A minibinder against a PIN domain-containing protein from Candidatus Bathyarchaeota archaeon

Target sequence: MSLVIDASILVDIFAPREGTRRKLAIELLRLARGKPKYAPNLLLIELAGVISRYDADLARLAIDYARKNMVLLDEATIFFSCLDIALKTGCRAADAYYIAAAELTKSTLISNDRTQVENARRAGIRAYYLVEEHDTVFKRLKSR

Starting binder, 83 residues: KKKKKERKKKIKKKANKEMEKIKKESGDGGGDPEVKKILEEVQEYMKLIDEDDDDDDDDIFDDEYILRMAIQIAKILLRKKKQ

Here is the predicted structure of the unmutated complex.
């Protein structure tokens, strides 16, 4: 089982916010040890924009984590899939990138952005809203 | 193997060093409850590293980043208090 992980998951880990979401996101990464984790390169910009508001060193740490522990799909790989998905579903631009990443890699999308999860489901992608569906996600990761 | 054991040892040694610095900077009066909370998280994460018998290099990277994140949050909280 391979995953697409969006910015909301990594923001829950690396931003200095309340710890309930951080613990869920860390448990996700722990259970996903040894499983491929994908995202579009857009992820890096989203992490930078959100986390640097709190602390630039945390933002750089999150970006370094993503670059070293995930497979980031570049524009040449993903652009036409993003365009096709946006045309077919009318989703937000960022949603198209994460949905295309999941489609191209045949991965499950995990996010704490409900709209992104809903758009992914409409596009035929297996997707979970981690905050509410973590029991299901964790059971699937444990069963392999 | 030998390299993975040395990485785990280095990560834990560095984390302990940073934790001691943070404890000193937060004062001898027990410290800020928010700083205490994050230092407790650091201890939990170090315990998970000790319990992991898996030699997977990816596990070591995740644990290192989580520890560095928690320590940086503690530093941010200390910096806010001094302002």
């Amino acid at each position: 089982m391979s995953l697409v992980i969006d910015a909301s998951i990594l923001v829950d880990i690396f931003a200095p916010r309340e710890g309930t979401r951080r613990k869920l996101a860390i448990e996700l990464l722990r259970l996903a040890r040894g499983k491929p984790k994908y995202a579009p390169n857009l992820l890096l910009i989203e992490l930078a924009g959100v986390i640097s508001r709190y602390d630039a060193d945390l933002a750089r740490l999150a970006i370094d984590y993503a670059r070293k522990n995930m497979v980031l799909l570049d524009e040449a790989t993903i652009f036409f899939s993003c365009l096709d998905i946006a045309l077919k579903t009318g989703c937000r631009a960022a949603d198209a990138y994460y949905i295309a990443a999941a489609e191209l890699t045949k991965s499950t999308l995990i996010s704490n952005d409900r709209t992104q999860v809903e758009n992914a489901r409409r596009a035929g992608i297996r997707a979970y809203y981690l905050v509410e569906e973590h029991d299901t996600v964790f059971k699937r990761l444990k069963s392999r | 193997k030998k390299k993975k054991k040395e990485r785990k040892k280095k990560i834990k040694k560095k984390a302990n060093k940073e934790m001691e610095k943070i404890k000193k900077e937060s004062g001898d009066g027990g410290g800020d409850p928010e700083v205490k909370k994050i230092l407790e998280e650091v201890q939990e994460y170090m315990k998970l590293i000790d319990e992991d018998d898996d030699d997977d290099d990816d596990d070591i990277f995740d644990d290192e980043y989580i520890l560095r994140m928690a320590i940086q949050i503690a530093k941010i909280l200390l910096r806010k208090k001094k302002q």

The target site is mostly helical. A hydrophobic patch, including Ile13, Phe14, Ile26, Leu58 and Leu61, is accompanied by basic residues (Arg22, Lys23, Arg30, Arg33) and acidic ones (Asp55, Asp57, Asp64). The binder meets it with helices 2 and 3 and the loop between them. All structures here are computed, and every binding outcome is a prediction drawn from them, not a measurement.

1. Under D62L and R68Q, the interface is predicted to become stronger. In binder helix 3, Leu62 gives up the aspartate's hydrogen bond to target Tyr65 but stays against that ring and adds target Leu29 and Arg30. Binder Gln68 rests on target Leu61, as the arginine does. The added nonpolar contact plausibly helps, though the two changes are not separated. Both enter the running best.

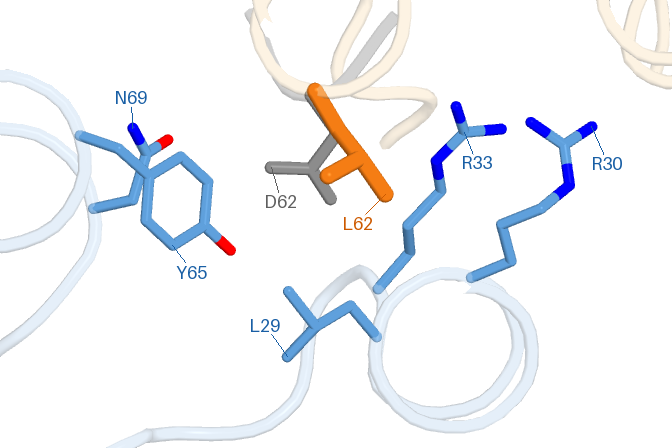
D62L, with the old side chain gray, the new one orange, and target residues including Leu29, Arg30 and Tyr65 blue. In every panel, a dashed line is a polar contact in that particular model; the text goes by what most predictions agree on, which may be fewer bonds.

2. According to the prediction, the Y65W, Q72N variant binds far worse than the running best. In helix 3, tryptophan loses binder Tyr65's hydrogen bond to target Asp64 and its contact with target Phe14. The shorter Asn72 no longer bonds to target Asp55 or lies against Leu58. Either lost hydrogen bond could matter.

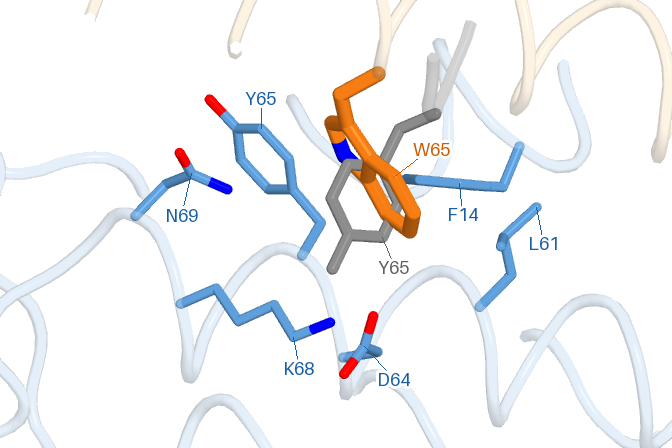
Y65W beside target Phe14, Leu61, Asp64 and Tyr65.

3. Variant I49V, I76E, computed outcome: binder likely looser than the running best. Binder position 49, in helix 2, has no stable target contact either way. In helix 3, Glu76 leaves target Leu58 and remains against Asp55, where two negative charges may repel.

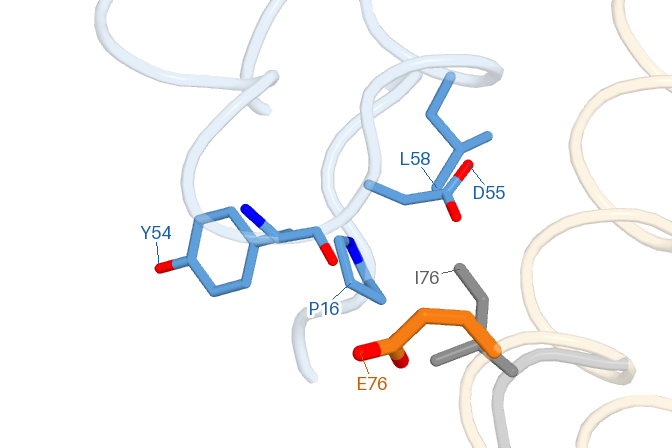
I76E near target Tyr54, Asp55 and Leu58.

4. Variant I76V, modelled against the target, shows a gain in affinity. Binder Val76 also keeps target Asp55 and leaves Leu58, so losing that leucine is unlikely to explain the glutamate result. Binder Glu41 picks up target Lys23, and binder Gln72 picks up Asp57, while binder Met69 leaves Leu58. A smaller, neutral side chain may let the helix settle better. I76V is carried forward.

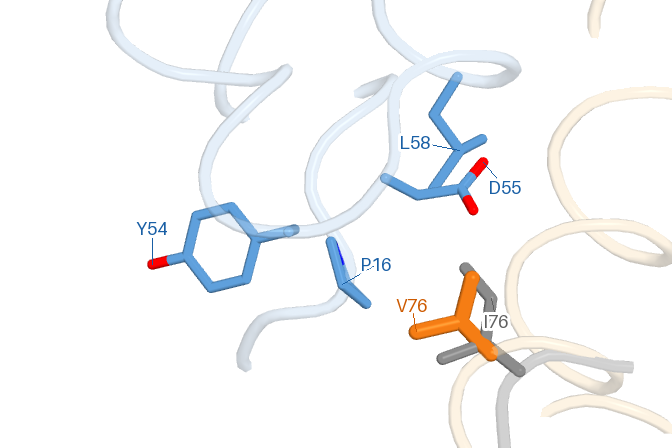
I76V near target Pro16, Asp55 and Leu58.

5. The short version for K3E with I73M: worse predicted binding. Binder position 3, in helix 1, makes no lasting contact. In helix 3, Ile73 touches target Pro16, Arg22 and Leu58; methionine trades Leu58 for Phe14 and Ala15. The compact, branched side chain may fit better, although K3E could contribute.

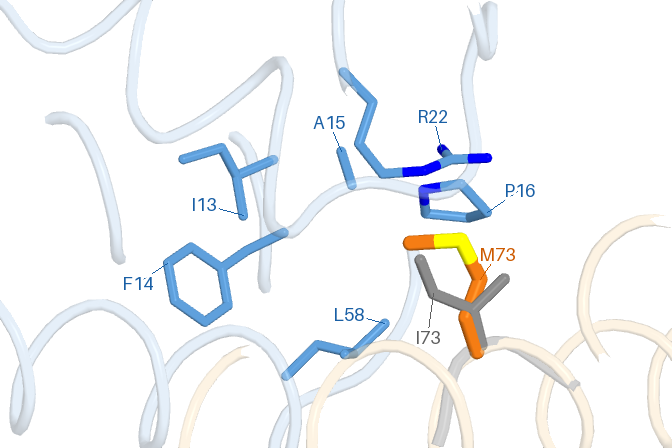
I73M among target Phe14, Ala15, Pro16, Arg22 and Leu58.

6. E41L with M69Q pushes predicted binding sharply downward. In the running best, Glu41 of helix 2 forms a salt bridge with target Arg22, and Met69 of helix 3 nestles against target Ile13, Phe14 and Arg22. The variant cannot be placed reliably, so its contacts are unknown. Removing a charge pair while making a hydrophobic contact polar is a plausible cause.

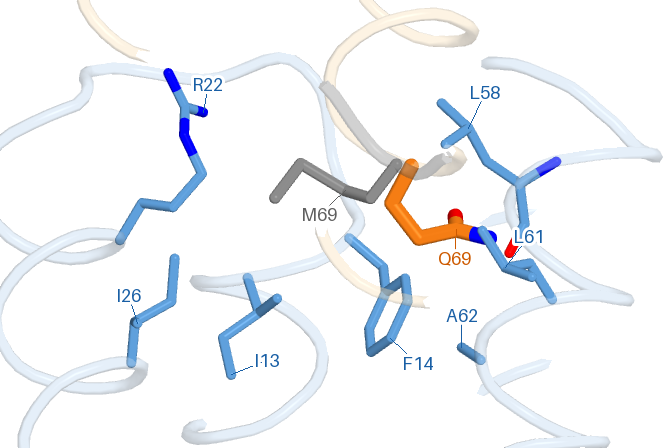
M69Q, with the variant laid onto the earlier design's pose, near target Ile13, Phe14 and Arg22.

7. Under D59E and I73Y, the interface is expected to weaken. In the binder loop, Glu59 still touches target Arg33 but loses the salt bridge. Binder Tyr73 keeps target Pro16 and drops Arg22 and Leu58, perhaps because the ring is too bulky. The bridge from binder Glu44 to target Lys23 also disappears.

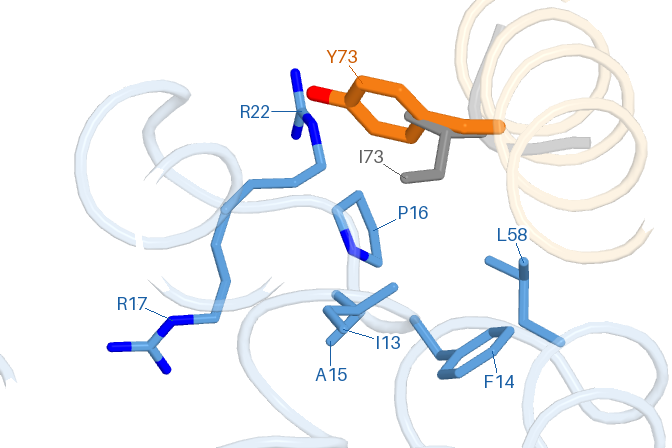
I73Y beside target Pro16, Arg22 and Leu58.

8. The prediction has the Y45Q, F61T variant binding worse than the running best. In helix 2, Gln45 exchanges the tyrosine's packing against target Ile26 for a hydrogen bond to Arg30. Binder Glu44 and Asp52 lose their bridges to target Lys23 and Arg30, respectively. Binder position 61 only grazes target Asn69 in either form, making the missing Tyr45 ring the likelier cause.

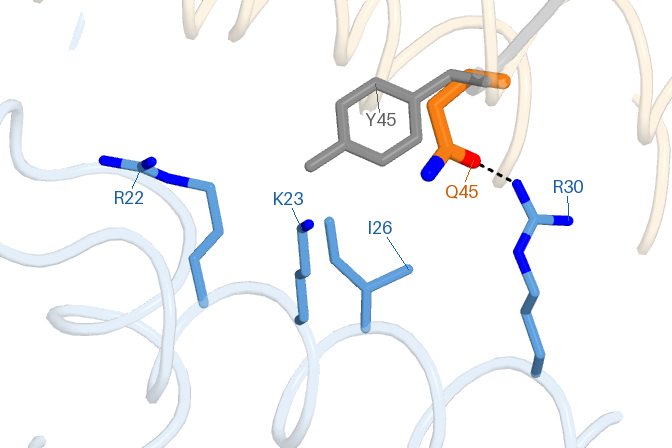
Y45Q among target Arg22, Lys23, Ile26 and Arg30.

9. Variant L48F, L62K, computed outcome: binder likely much looser than the running best. In helix 2, Phe48 lies against target Arg30, as leucine does. Binder Lys62 abandons the packing with target Leu29, Arg30 and Tyr65, and only brushes Arg33, Tyr65 and Asn69. A positive charge probably sits poorly beside these arginines, though L48F may share the cost.

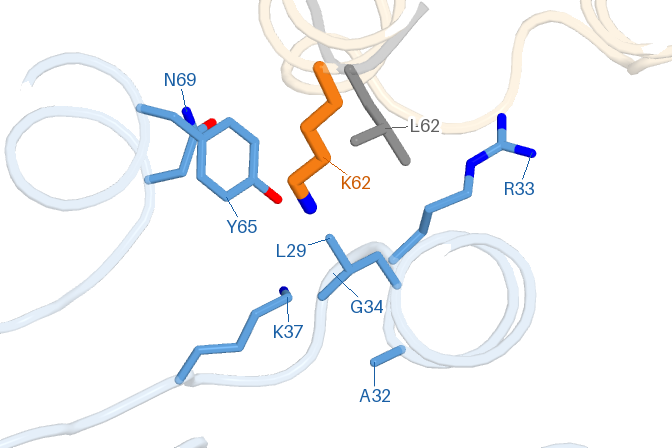
L62K near target Leu29, Arg33, Tyr65 and Asn69.

10. Variant F61T, A70G gives a predicted gain in affinity. Both positions are in helix 3: Thr61 skims target Asn69, like the phenylalanine, and position 70 has no stable target contact before or after. Binder Tyr45 gains packing and a hydrogen bond with target Arg30, while binder Leu62 leaves target Tyr65. The changed residues' own contacts do not explain the gain. Both changes join the running best.

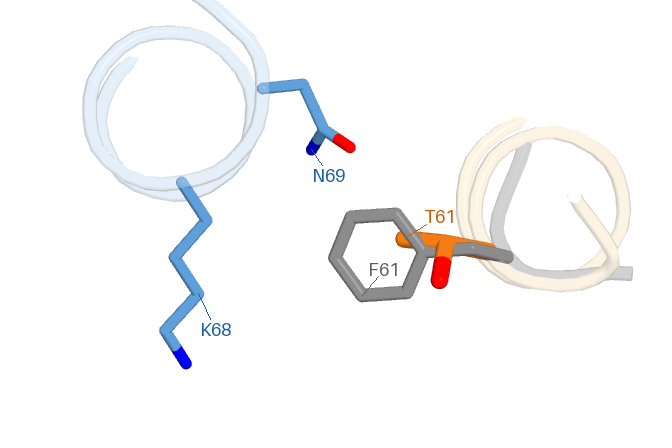
F61T beside target Lys68 and Asn69.

11. In short, for I38D with Y45D, far worse binding is expected. In helix 2, Asp38 loses the isoleucine's faint contact with target Arg22. Binder Asp45 leaves target Ile26 and Arg30 to pair with Arg22, which loses its bridge to binder Glu41. The bridge from binder Glu44 to target Lys23 goes too. The new charge pair seems a poor substitute for the ring and the existing bridges.

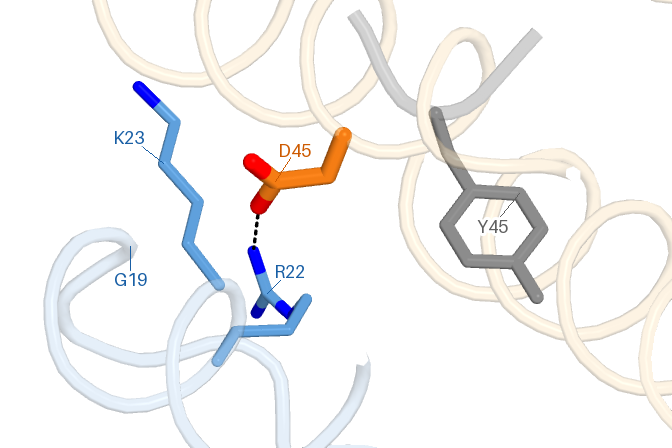
Y45D, with the old binder laid onto the new pose, near target Gly19, Arg22 and Lys23.

12. E41R with R79A drives predicted binding steeply downward. Binder Arg41 loses the glutamate's contacts with target Arg22 and Lys23, which would presumably repel it. In helix 3, Ala79 cannot keep the arginine's salt bridge to target Asp55. Binder Tyr45 also disengages from target Arg30. Each helix loses a charge pair, and the costs cannot be separated.

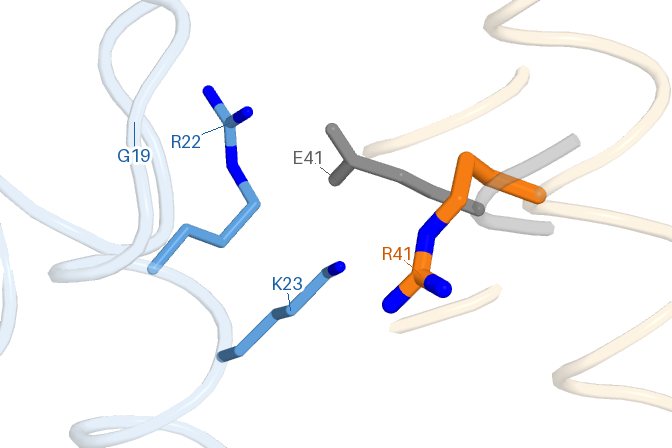
E41R near target Gly19, Arg22 and Lys23.

13. Under Q43E and I66V, the modelled interface becomes neither clearly stronger nor weaker. Binder position 43, in helix 2, has no lasting target contact in either form. In helix 3, Val66 retains the isoleucine's contact with target Ile26, so the extra carbon appears dispensable. The running best is unchanged.

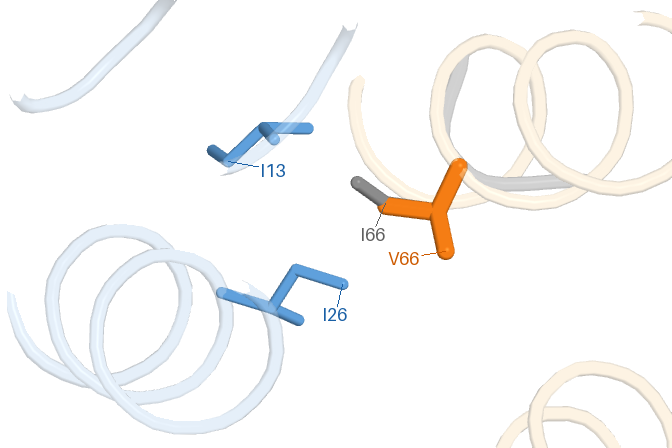
I66V beside target Ile13 and Ile26.

14. According to the prediction, the D59T, I73M variant binds worse than the running best. Binder Thr59 settles against target Arg33, which the aspartate only grazes, and binder Asp63 loses its bridge to that arginine. Met73 again leaves target Leu58, reaching Phe14, Ala15 and Arg22. Seeing I73M lose with a different partner suggests that its wider reach does not compensate.

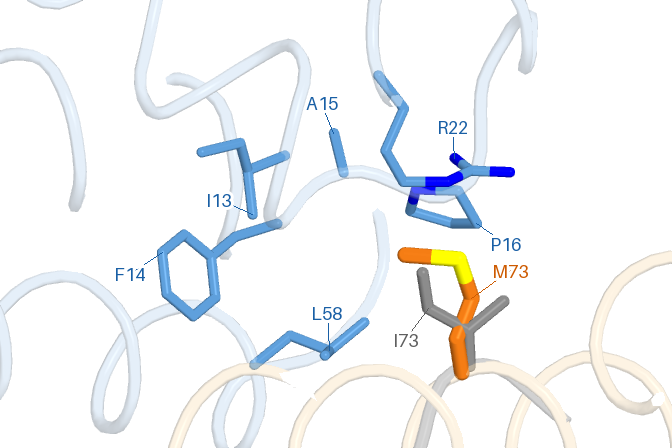
I73M with target Phe14, Ala15, Pro16, Arg22 and Leu58.

15. Variant M69E, Q72N, predicted outcome: binder likely far looser than the running best. Binder Glu69 leaves target Ile13 and Arg22 and lies among Phe14, Leu58 and Leu61, where shielding a charge from water is probably costly. Binder Asn72 again lacks the hydrogen bond to target Asp55. Both changes may contribute.

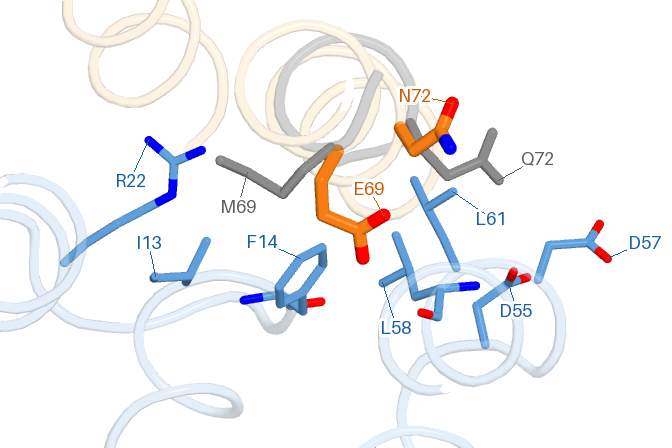
M69E and Q72N among target Phe14, Asp55, Leu58 and Leu61.

16. Variant I66V, modelled alone against the target, shows essentially no change in affinity. Either binder side chain touches target Ile26, supporting the inference that both branched hydrophobic residues serve here. The running best keeps Ile66.

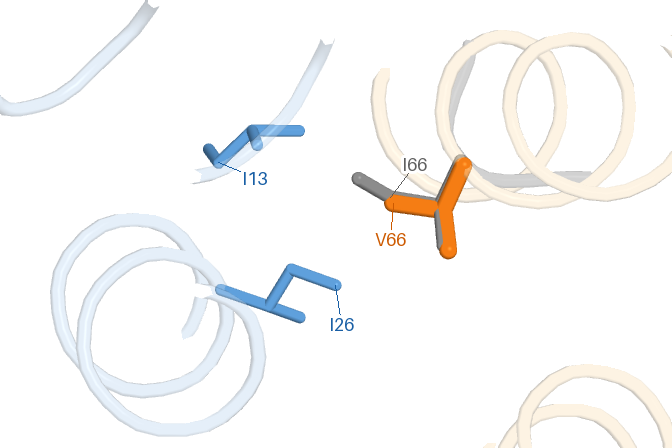
I66V with target Ile13 and Ile26.

17. The short version for E41K with Y65R: much worse predicted binding. No reliable arrangement of the complex emerges, so only the old contacts can be read. Binder Lys41 reverses the charge that pairs with target Arg22. Binder Arg65 replaces a ring that rests on target Leu61 and Tyr65 and hydrogen-bonds to Asp64. Repulsion and lost aromatic packing are both plausible.

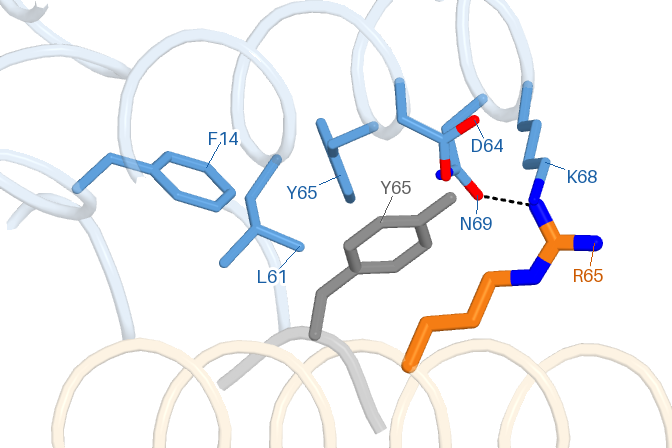
Y65R near target Leu61, Asp64, Tyr65 and Lys68.

18. L62F pushes predicted binding downward. Binder Phe62 keeps target Leu29 and Arg30 but exchanges Arg33 for Tyr65, and binder Tyr45 loses its hydrogen bond to target Arg30. This isolated change suggests that being hydrophobic is not enough here, since the larger, rigid ring may disturb its neighbours.

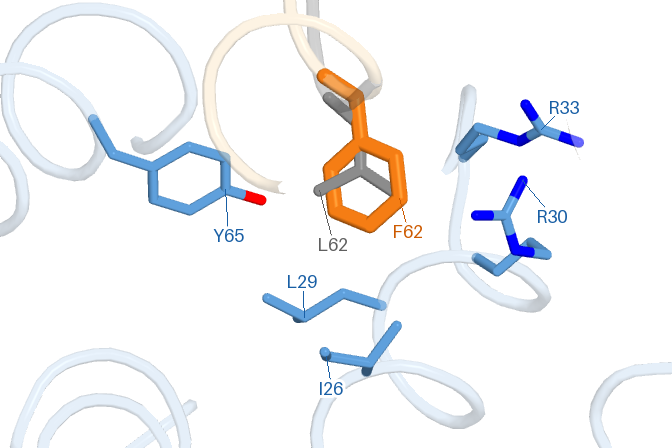
L62F among target Leu29, Arg30, Arg33 and Tyr65.

19. Under Y45E and M69R, the interface is predicted to become weaker. Binder Glu45 leaves target Ile26 and Arg30 for a bridge to Arg22, while binder Glu41 and Glu44 lose their bridges. Binder Arg69 hydrogen-bonds to the backbone of target Ile13, Phe14 and Ala15 and pairs with Glu18, but sits close to the positive Arg22. The new polar bonds apparently fail to offset the repulsion and lost contacts.

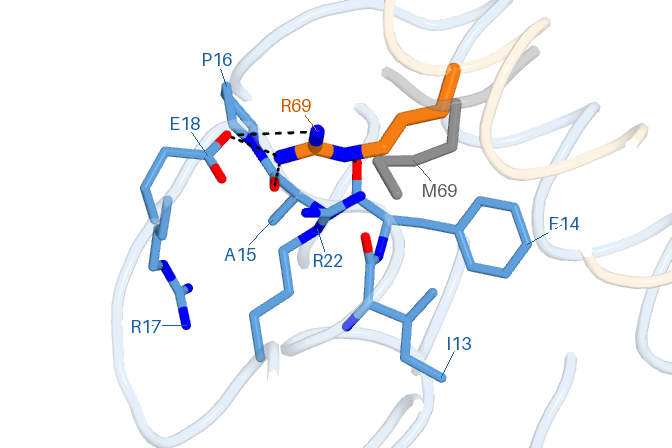
M69R among target Ile13, Phe14, Ala15, Glu18 and Arg22.

The overall best is variant 10, which carries F61T, D62L, R68Q, A70G and I76V. It is predicted to bind far better than the start, and its interface is modelled with confidence.

Final binder: KKKKKERKKKIKKKANKEMEKIKKESGDGGGDPEVKKILEEVQEYMKLIDEDDDDDDDDITLDEYILQMGIQIAKVLLRKKKQ

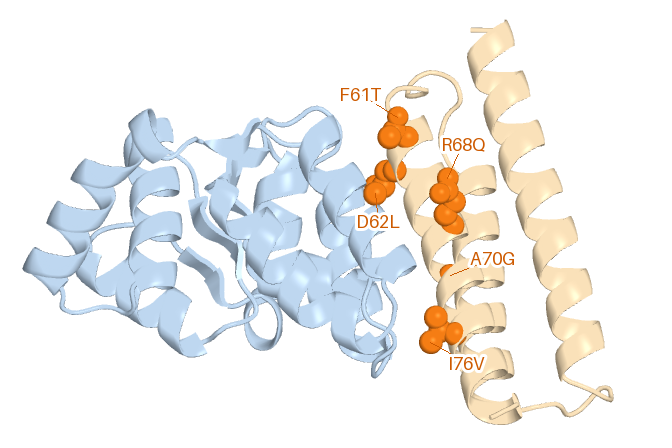
The whole final complex, with the target pale blue, the binder pale orange, and side chains that differ from the start as orange spheres.

The predictions favor a binder whose helix 3 presents nonpolar side chains of well-matched size. Leucine suits position 62, against target Leu29, Arg30 and Arg33. Methionine suits 69, against target Ile13 and Phe14, and isoleucine suits 73, against target Pro16 and Leu58. Valine is preferred at 76, and either isoleucine or valine serves at 66. Binder Tyr45, Tyr65 and Gln72 combine packing with hydrogen bonds to target Arg30, Asp64 and Asp55, respectively. Binder Thr61 and Gly70 are favored as a pair, for unclear reasons.

Around these, the favored design matches charges: binder Glu41, Glu44, Asp52 and Asp63 face the target's basic residues, and binder Arg79 faces target Asp55. The predictions argue against positive charge at binder positions 41 and 62, acids at 45 and 76, polar or charged residues at 69, a shorter side chain at 72, replacing either interface tyrosine, and longer or bulkier side chains at 62 and 73. Only I76V, I66V and L62F are tested alone, so the other preferences are inferred from paired changes and modelled contacts.